# Side-chain changes at an antibody interface with SPT4

## The starting interface

The starting design was an antibody Fv modelled against transcription elongation factor SPT4 from *Kluyveromyces lactis*. All structures were predicted, and each binding outcome was calculated from those models rather than measured. Numbering is sequential along each chain, and antibody residues are marked heavy or light.

Target: MSTDRACMLCGLVQSTAEFNRNGCPNCQSIFEEAGVSAVECTSPSFEGLVGMCKPSRSWVARWMSIDSYIPGMYAVKIDGRLPIEVTELLPHYKPRDGSQVD

Starting design: VH: EVQLVQSGAEVKKPGSSVKVSCKASGGNFSREAFSWVRQAPGQGLEWMGGIRPFRGTGNYAQKFQGRVTITADESTSTAYMELSSLRSEDTAVYYCARVDLITRVIDSWGQGTLVTVSS VL: NFMLTQPHSVSESPGKTVTISCTRSSGSIEDFNVYWYQQRPGSAPTTVIYRNDERPSGVPDRFSGSIDSSSNSASLTISGLKTEDEADYYCQSQDDDLNVRVFGGGTKLTVL

The heavy chain faced an acidic surface, with salt bridges from heavy Arg31 to target Glu88, heavy Arg52 to target Glu40, and heavy Arg55 to target Glu40 and Glu85. Heavy Phe54 rested against target Ile84 and Glu85, while CDR-H3 lay along target Glu32, Gly35 and Ser37. The light chain met the target's N-terminus, Thr16, Asn20 and Arg21.

## CDR-L1, CDR-L3, CDR-H1 and CDR-H2

In round 1, light D31L was predicted to bind far worse than the starting design, the first incumbent. The aspartate had hydrogen-bonded to target Ser2 and Thr3, touched Thr16 and bonded through its backbone to Asn20. The leucine variant could not be placed reliably, plausibly because a hydrocarbon side chain cannot accept hydrogen bonds.

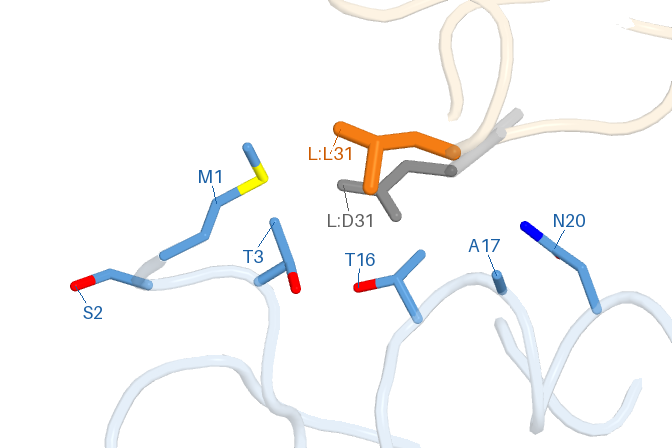
Light D31L is shown with the old side chain in gray, the new one in orange, and target Met1, Ser2, Thr3, Thr16, Ala17 and Asn20 in blue. The close-ups each come from a single predicted structure, whose polar contacts are dashed; the text goes by what most predictions agree on, which may be fewer bonds.

Heavy S30R, in round 2, left predicted affinity about the same. Neither side chain engaged the target consistently, and a new salt bridge from light Glu54 to target Arg21 brought no evident benefit.

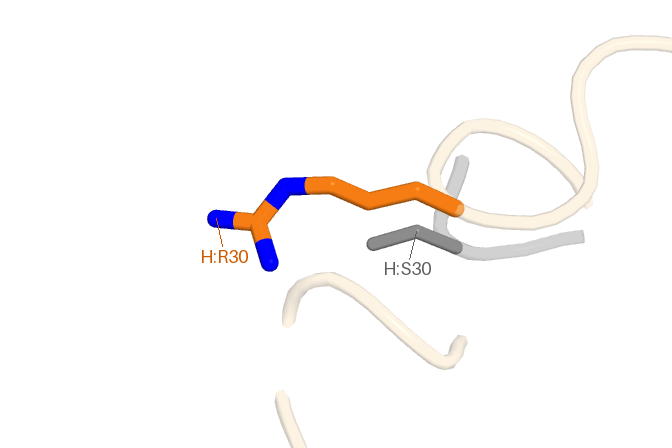
Heavy S30R is shown with no target residue near enough to draw.

Round 3 introduced light D97Q, which the calculation disfavored. A glancing contact with target Arg5 gave way to one with Pro44. Elsewhere, heavy Arg55 lost its salt bridges to target Glu40 and Glu85 and settled against Ile84, so removing the charge may have disturbed the wider interface.

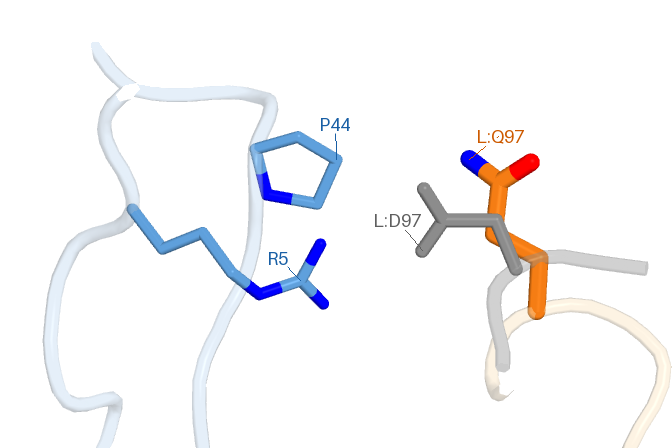
Light D97Q is shown with target Arg5 and Pro44.

With heavy F54Q in round 4, the modelled interaction got weaker. The ring had covered target Ile84 and Glu85, whereas the glutamine variant had no dependable binding geometry. A polar amide was probably a poor partner for the isoleucine and the glutamate's aliphatic stem.

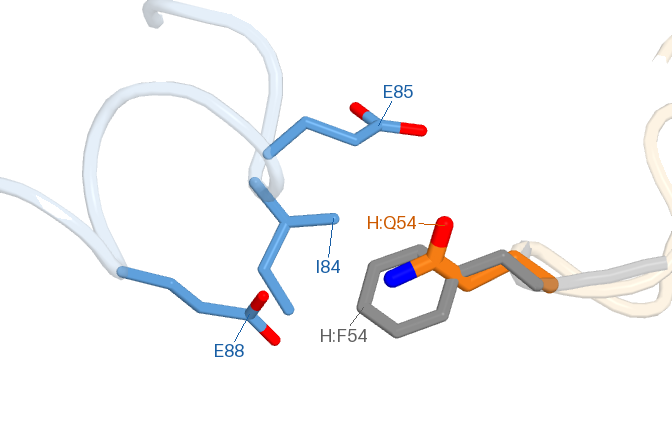
Heavy F54Q is shown with target Ile84, Glu85 and Glu88.

Light E30Y made little difference to predicted binding in round 5. The glutamate had lain against target Met1 and Ser2, bonding to the latter's backbone; the tyrosine instead met target Ala17 and Arg21, with a backbone hydrogen bond to Arg21. Light Asp96 gained a salt bridge to target Arg5, while light Asp31 lost its bonds to target Thr3. These shifts apparently cancelled, and the starting design remained the incumbent.

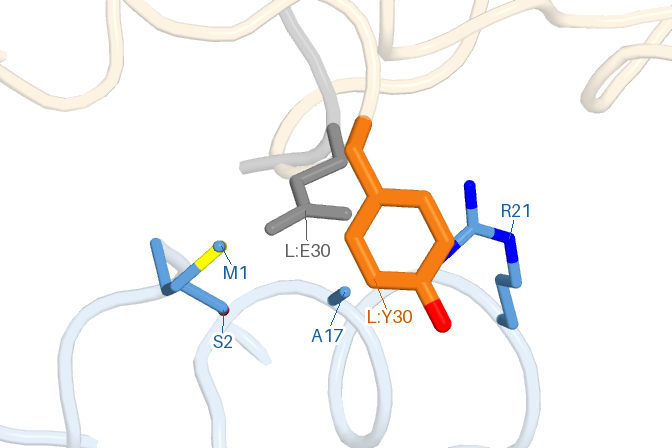
Light E30Y is shown with target Met1, Ser2, Ala17 and Arg21.

In round 6, light D96Y gave slightly higher predicted affinity and was carried forward. The aspartate had only grazed target Val39, but the larger tyrosine lay against both Val39 and Asn20 and hydrogen-bonded to the latter. A ring bearing a hydroxyl seemed suited to this partly polar patch. Heavy Arg104 also gained a salt bridge to target Glu40, and light Asp97 met target Pro44.

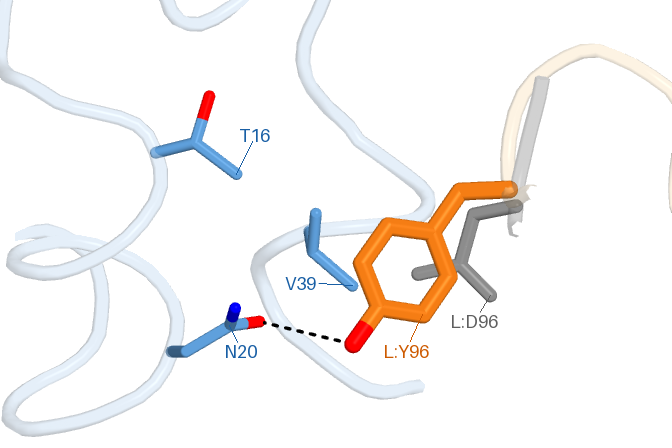
Light D96Y is shown with target Thr16, Asn20 and Val39.

## The heavy-chain loops and the surface around target Asn20

Heavy L101G, in round 7, was predicted to bind far better and became the incumbent. The leucine had leaned on target Gly35; the glycine formed a backbone-to-backbone hydrogen bond with target Ser37. Removing the side chain may have let the main chains fit together more easily. The starting design had also made that bond with leucine, however, so the bond alone did not explain the gain.

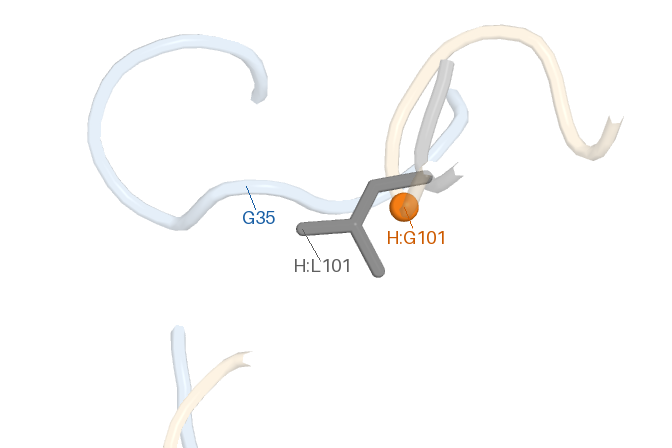
Heavy L101G is shown with target Gly35.

Round 8 repeated heavy S30R on the new incumbent, and the calculation was again indifferent. Unlike the serine, the arginine just reached target Glu88. Heavy Arg31 gained hydrogen bonds to the target backbone at Ala34 and Glu85, while heavy Arg104 and light Asp97 lost close packing with target Glu40 and Pro44, respectively.

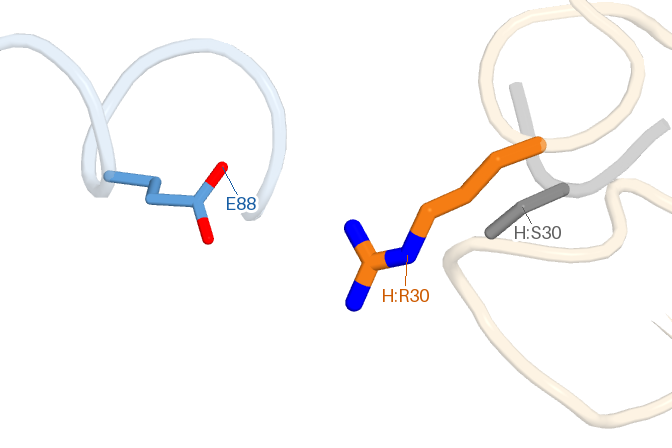
Heavy S30R is shown with target Glu88.

Predicted affinity held steady with light N33D in round 9. The similarly shaped side chains both rested against target Asn20. New hydrogen bonds from light Arg51 to the backbone of target Asn20 and Arg21 gave no clear advantage, and the change was not kept.

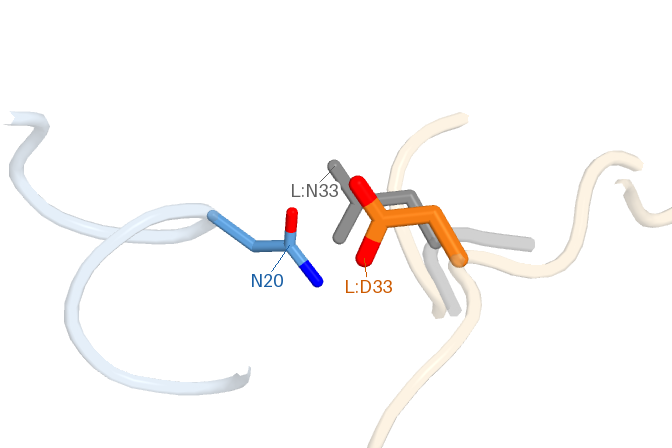
Light N33D is shown with target Asn20.

In round 10, heavy R52Y was expected to hurt binding. The arginine's salt bridges to target Glu40 and Glu85 were replaced by a hydrogen bond to Glu40. A neutral hydroxyl probably could not substitute for positive charge among these carboxylates.

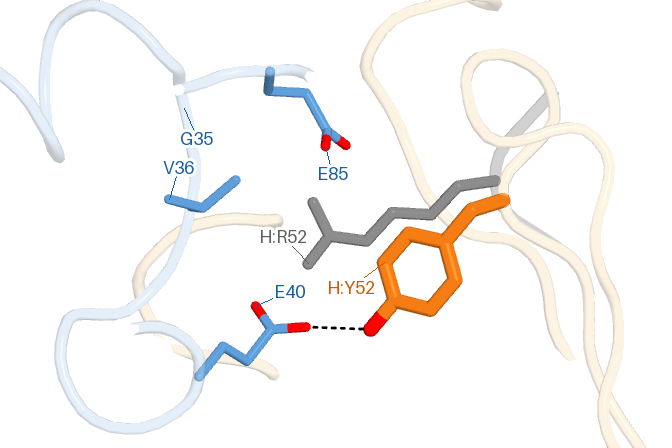
Heavy R52Y is shown with target Gly35, Val36, Glu40 and Glu85.

Light F32Y left the modelled interaction essentially unchanged in round 11 and was set aside. Either ring merely brushed target Asn20, and the added hydroxyl found no partner on the target.

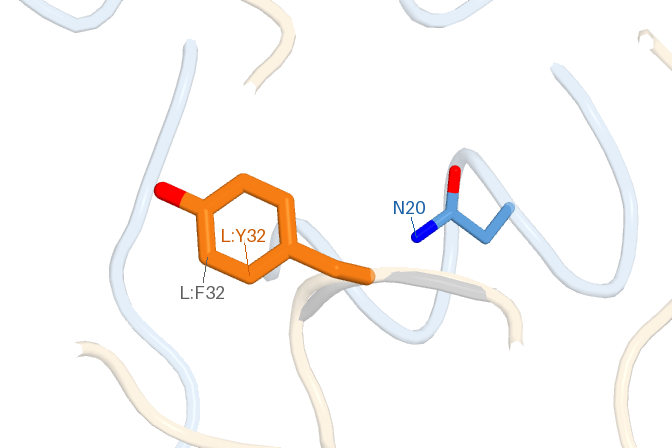
Light F32Y is shown with target Asn20.

Round 12 tested heavy I102A, and predicted affinity was lower. The isoleucine had fitted against target Glu32 and Gly35, whereas the alanine offered a main-chain hydrogen bond to Gly35. Lost nonpolar bulk was a likely cause, although heavy Arg31 also lost its salt bridge to target Glu88. A new bond from light Arg51 to the backbone of target Asn20 did not compensate.

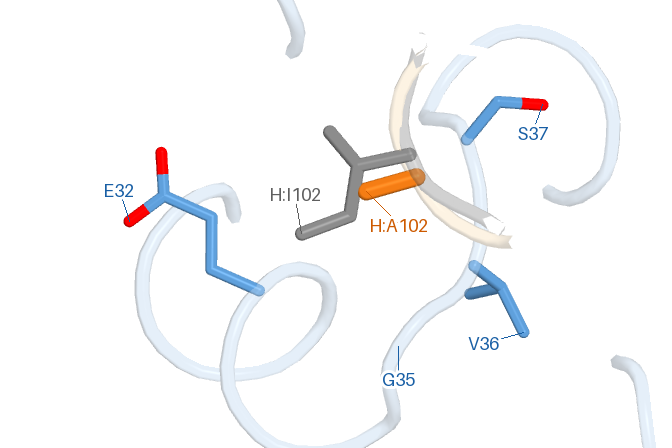
Heavy I102A is shown with target Glu32, Gly35, Val36 and Ser37.

Heavy R104L was slightly favored by the calculation in round 13 and joined the incumbent. The leucine kept the contact with target Ser37 but gave up the arginine's packing and salt bridge with Glu40. The contacts did not account for the gain, though a salt bridge can repay little of the cost of stripping water from its charges.

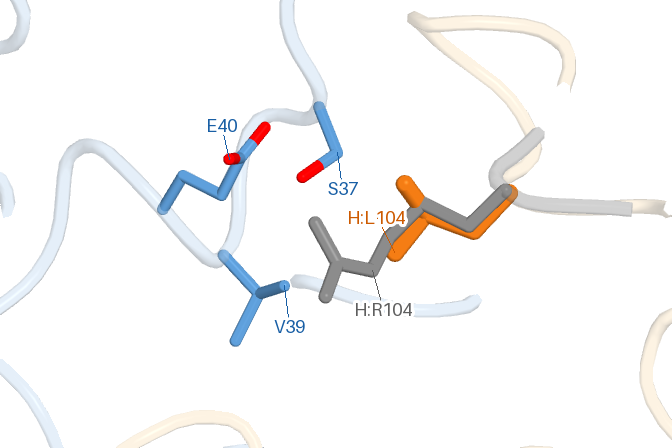
Heavy R104L is shown with target Ser37, Val39 and Glu40.

In round 14, heavy F54I was predicted to bind about equally well and was not retained. The isoleucine preserved contact with target Ile84 and Glu85, though not Glu88. Heavy Arg52 exchanged its bond to the backbone of target Gly35 for a salt bridge to Glu85, and heavy Arg55 reached target Pro83. Together with the glutamine result, this suggested that hydrophobicity mattered more here than aromaticity.

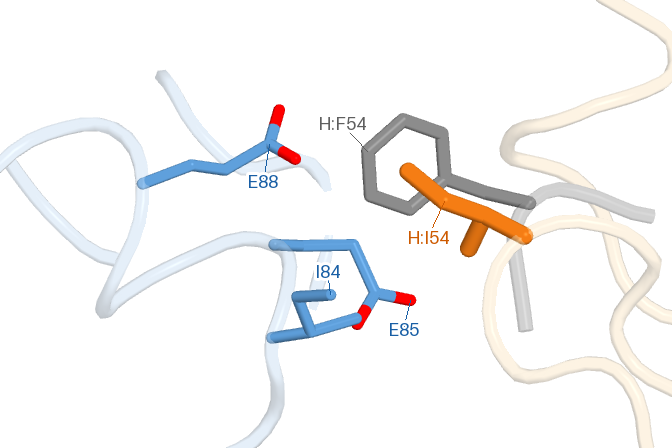
Heavy F54I is shown with target Ile84, Glu85 and Glu88.

With heavy R52Q in round 15, the modelled interaction became much weaker. The arginine had paired with target Glu40 and bonded to the backbone of Gly35; with glutamine, the complex could not be modelled with confidence. Like the tyrosine result, this pointed to a need for arginine's charge, and perhaps its reach.

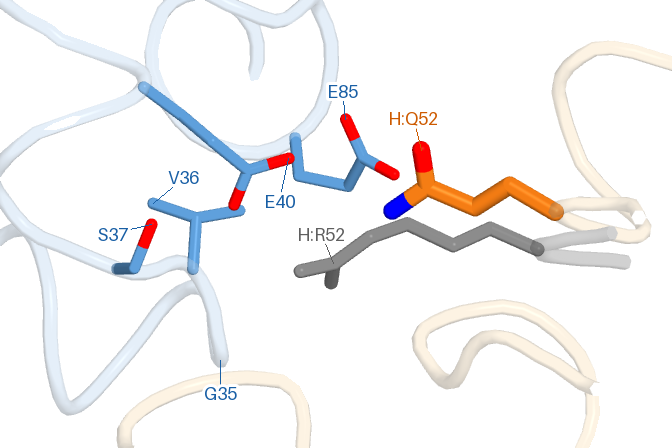
Heavy R52Q is shown with target Gly35, Val36, Ser37, Glu40 and Glu85.

## CDR-L3 and CDR-L2

Light D97Y gave far lower predicted affinity in round 16. Contact with target Pro44 survived, but the salt bridge that the aspartate by then made with target Arg5 became a hydrogen bond. Both neutral replacements had thus been disfavored, suggesting that the negative charge mattered.

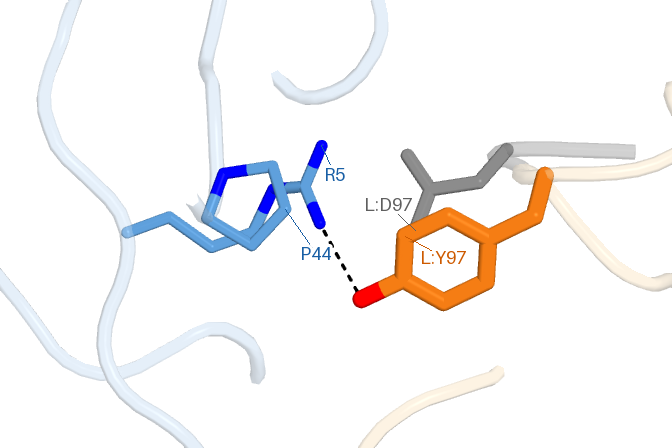
Light D97Y is shown with target Arg5 and Pro44.

In round 17, light D53E was expected neither to help nor to hurt. The aspartate's original salt bridge to target Arg21 was absent from the incumbent, and the longer glutamate made no lasting contact either. Light Arg51 again bonded to the backbone of target Asn20 and Arg21, and light Ser28 to that of target Met1, but the incumbent stood.

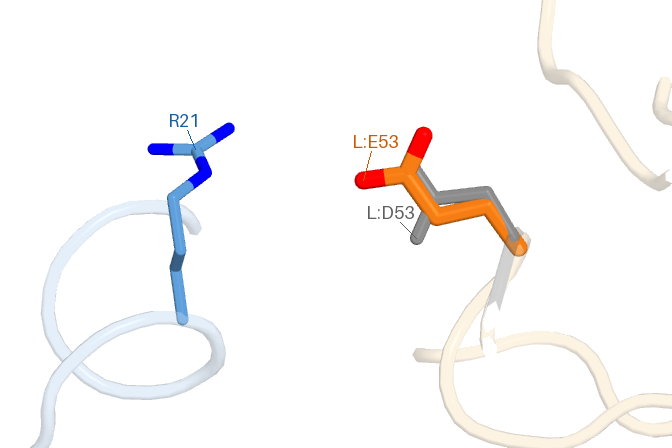
Light D53E is shown with target Arg21.

Round 18 introduced light Y96H, which left predicted affinity similar and was not adopted. The histidine stayed against target Val39 but hydrogen-bonded to Arg5 instead of Asn20, suggesting that either polar ring could serve. Heavy Arg31 and light Glu30 gained bonds to the target backbone at Ala34 and Met1, respectively.

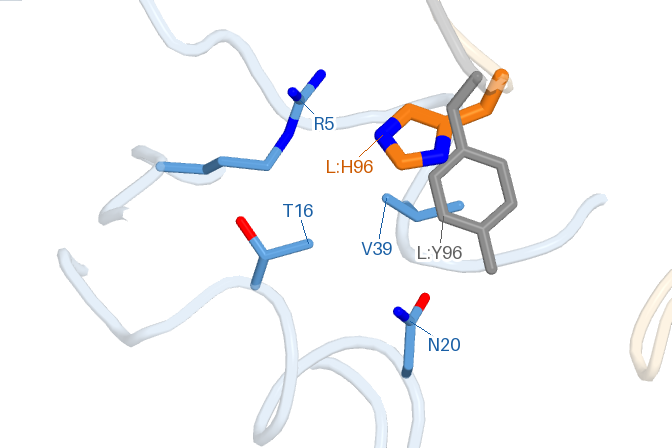
Light Y96H is shown with target Arg5, Thr16, Asn20 and Val39.

## The interface as a whole

The best design combined heavy L101G/R104L with light D96Y. It was predicted to bind far better than the start, with moderate confidence in the modelled interface.

Final design: VH: EVQLVQSGAEVKKPGSSVKVSCKASGGNFSREAFSWVRQAPGQGLEWMGGIRPFRGTGNYAQKFQGRVTITADESTSTAYMELSSLRSEDTAVYYCARVDGITLVIDSWGQGTLVTVSS VL: NFMLTQPHSVSESPGKTVTISCTRSSGSIEDFNVYWYQQRPGSAPTTVIYRNDERPSGVPDRFSGSIDSSSNSASLTISGLKTEDEADYYCQSQDYDLNVRVFGGGTKLTVL

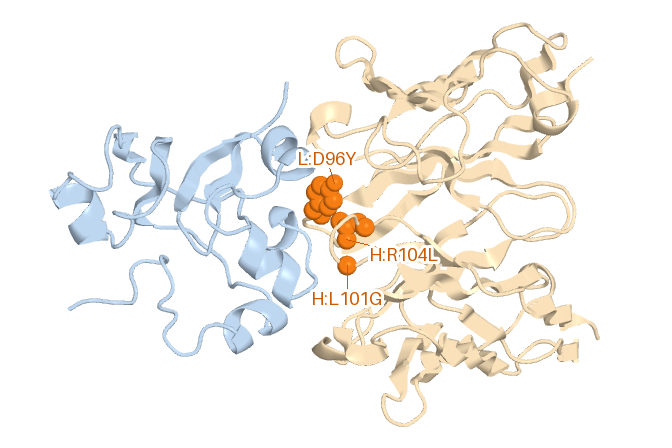
The final complex is shown with the target in pale blue, the antibody in pale orange and the side chains that differ from the start as orange spheres.

On the heavy chain, the predictions favored arginine at position 52 facing target Glu40, and a hydrophobic residue at 54 against target Ile84 and Glu85. Along target Glu32 to Ser37, they preferred glycine at heavy 101, isoleucine's bulk at 102 and, slightly, leucine at 104. On the light chain, they favored aspartate at 31 for target Ser2 and Thr3, a polar ring at 96 beside target Val39, and aspartate at 97 for target Arg5. The changes tried at heavy 30 and light 30, 32, 33 and 53 mattered little. The calculations argued against neutralizing heavy Arg52, light Asp31 or light Asp97, making heavy 54 polar, or shortening heavy Ile102.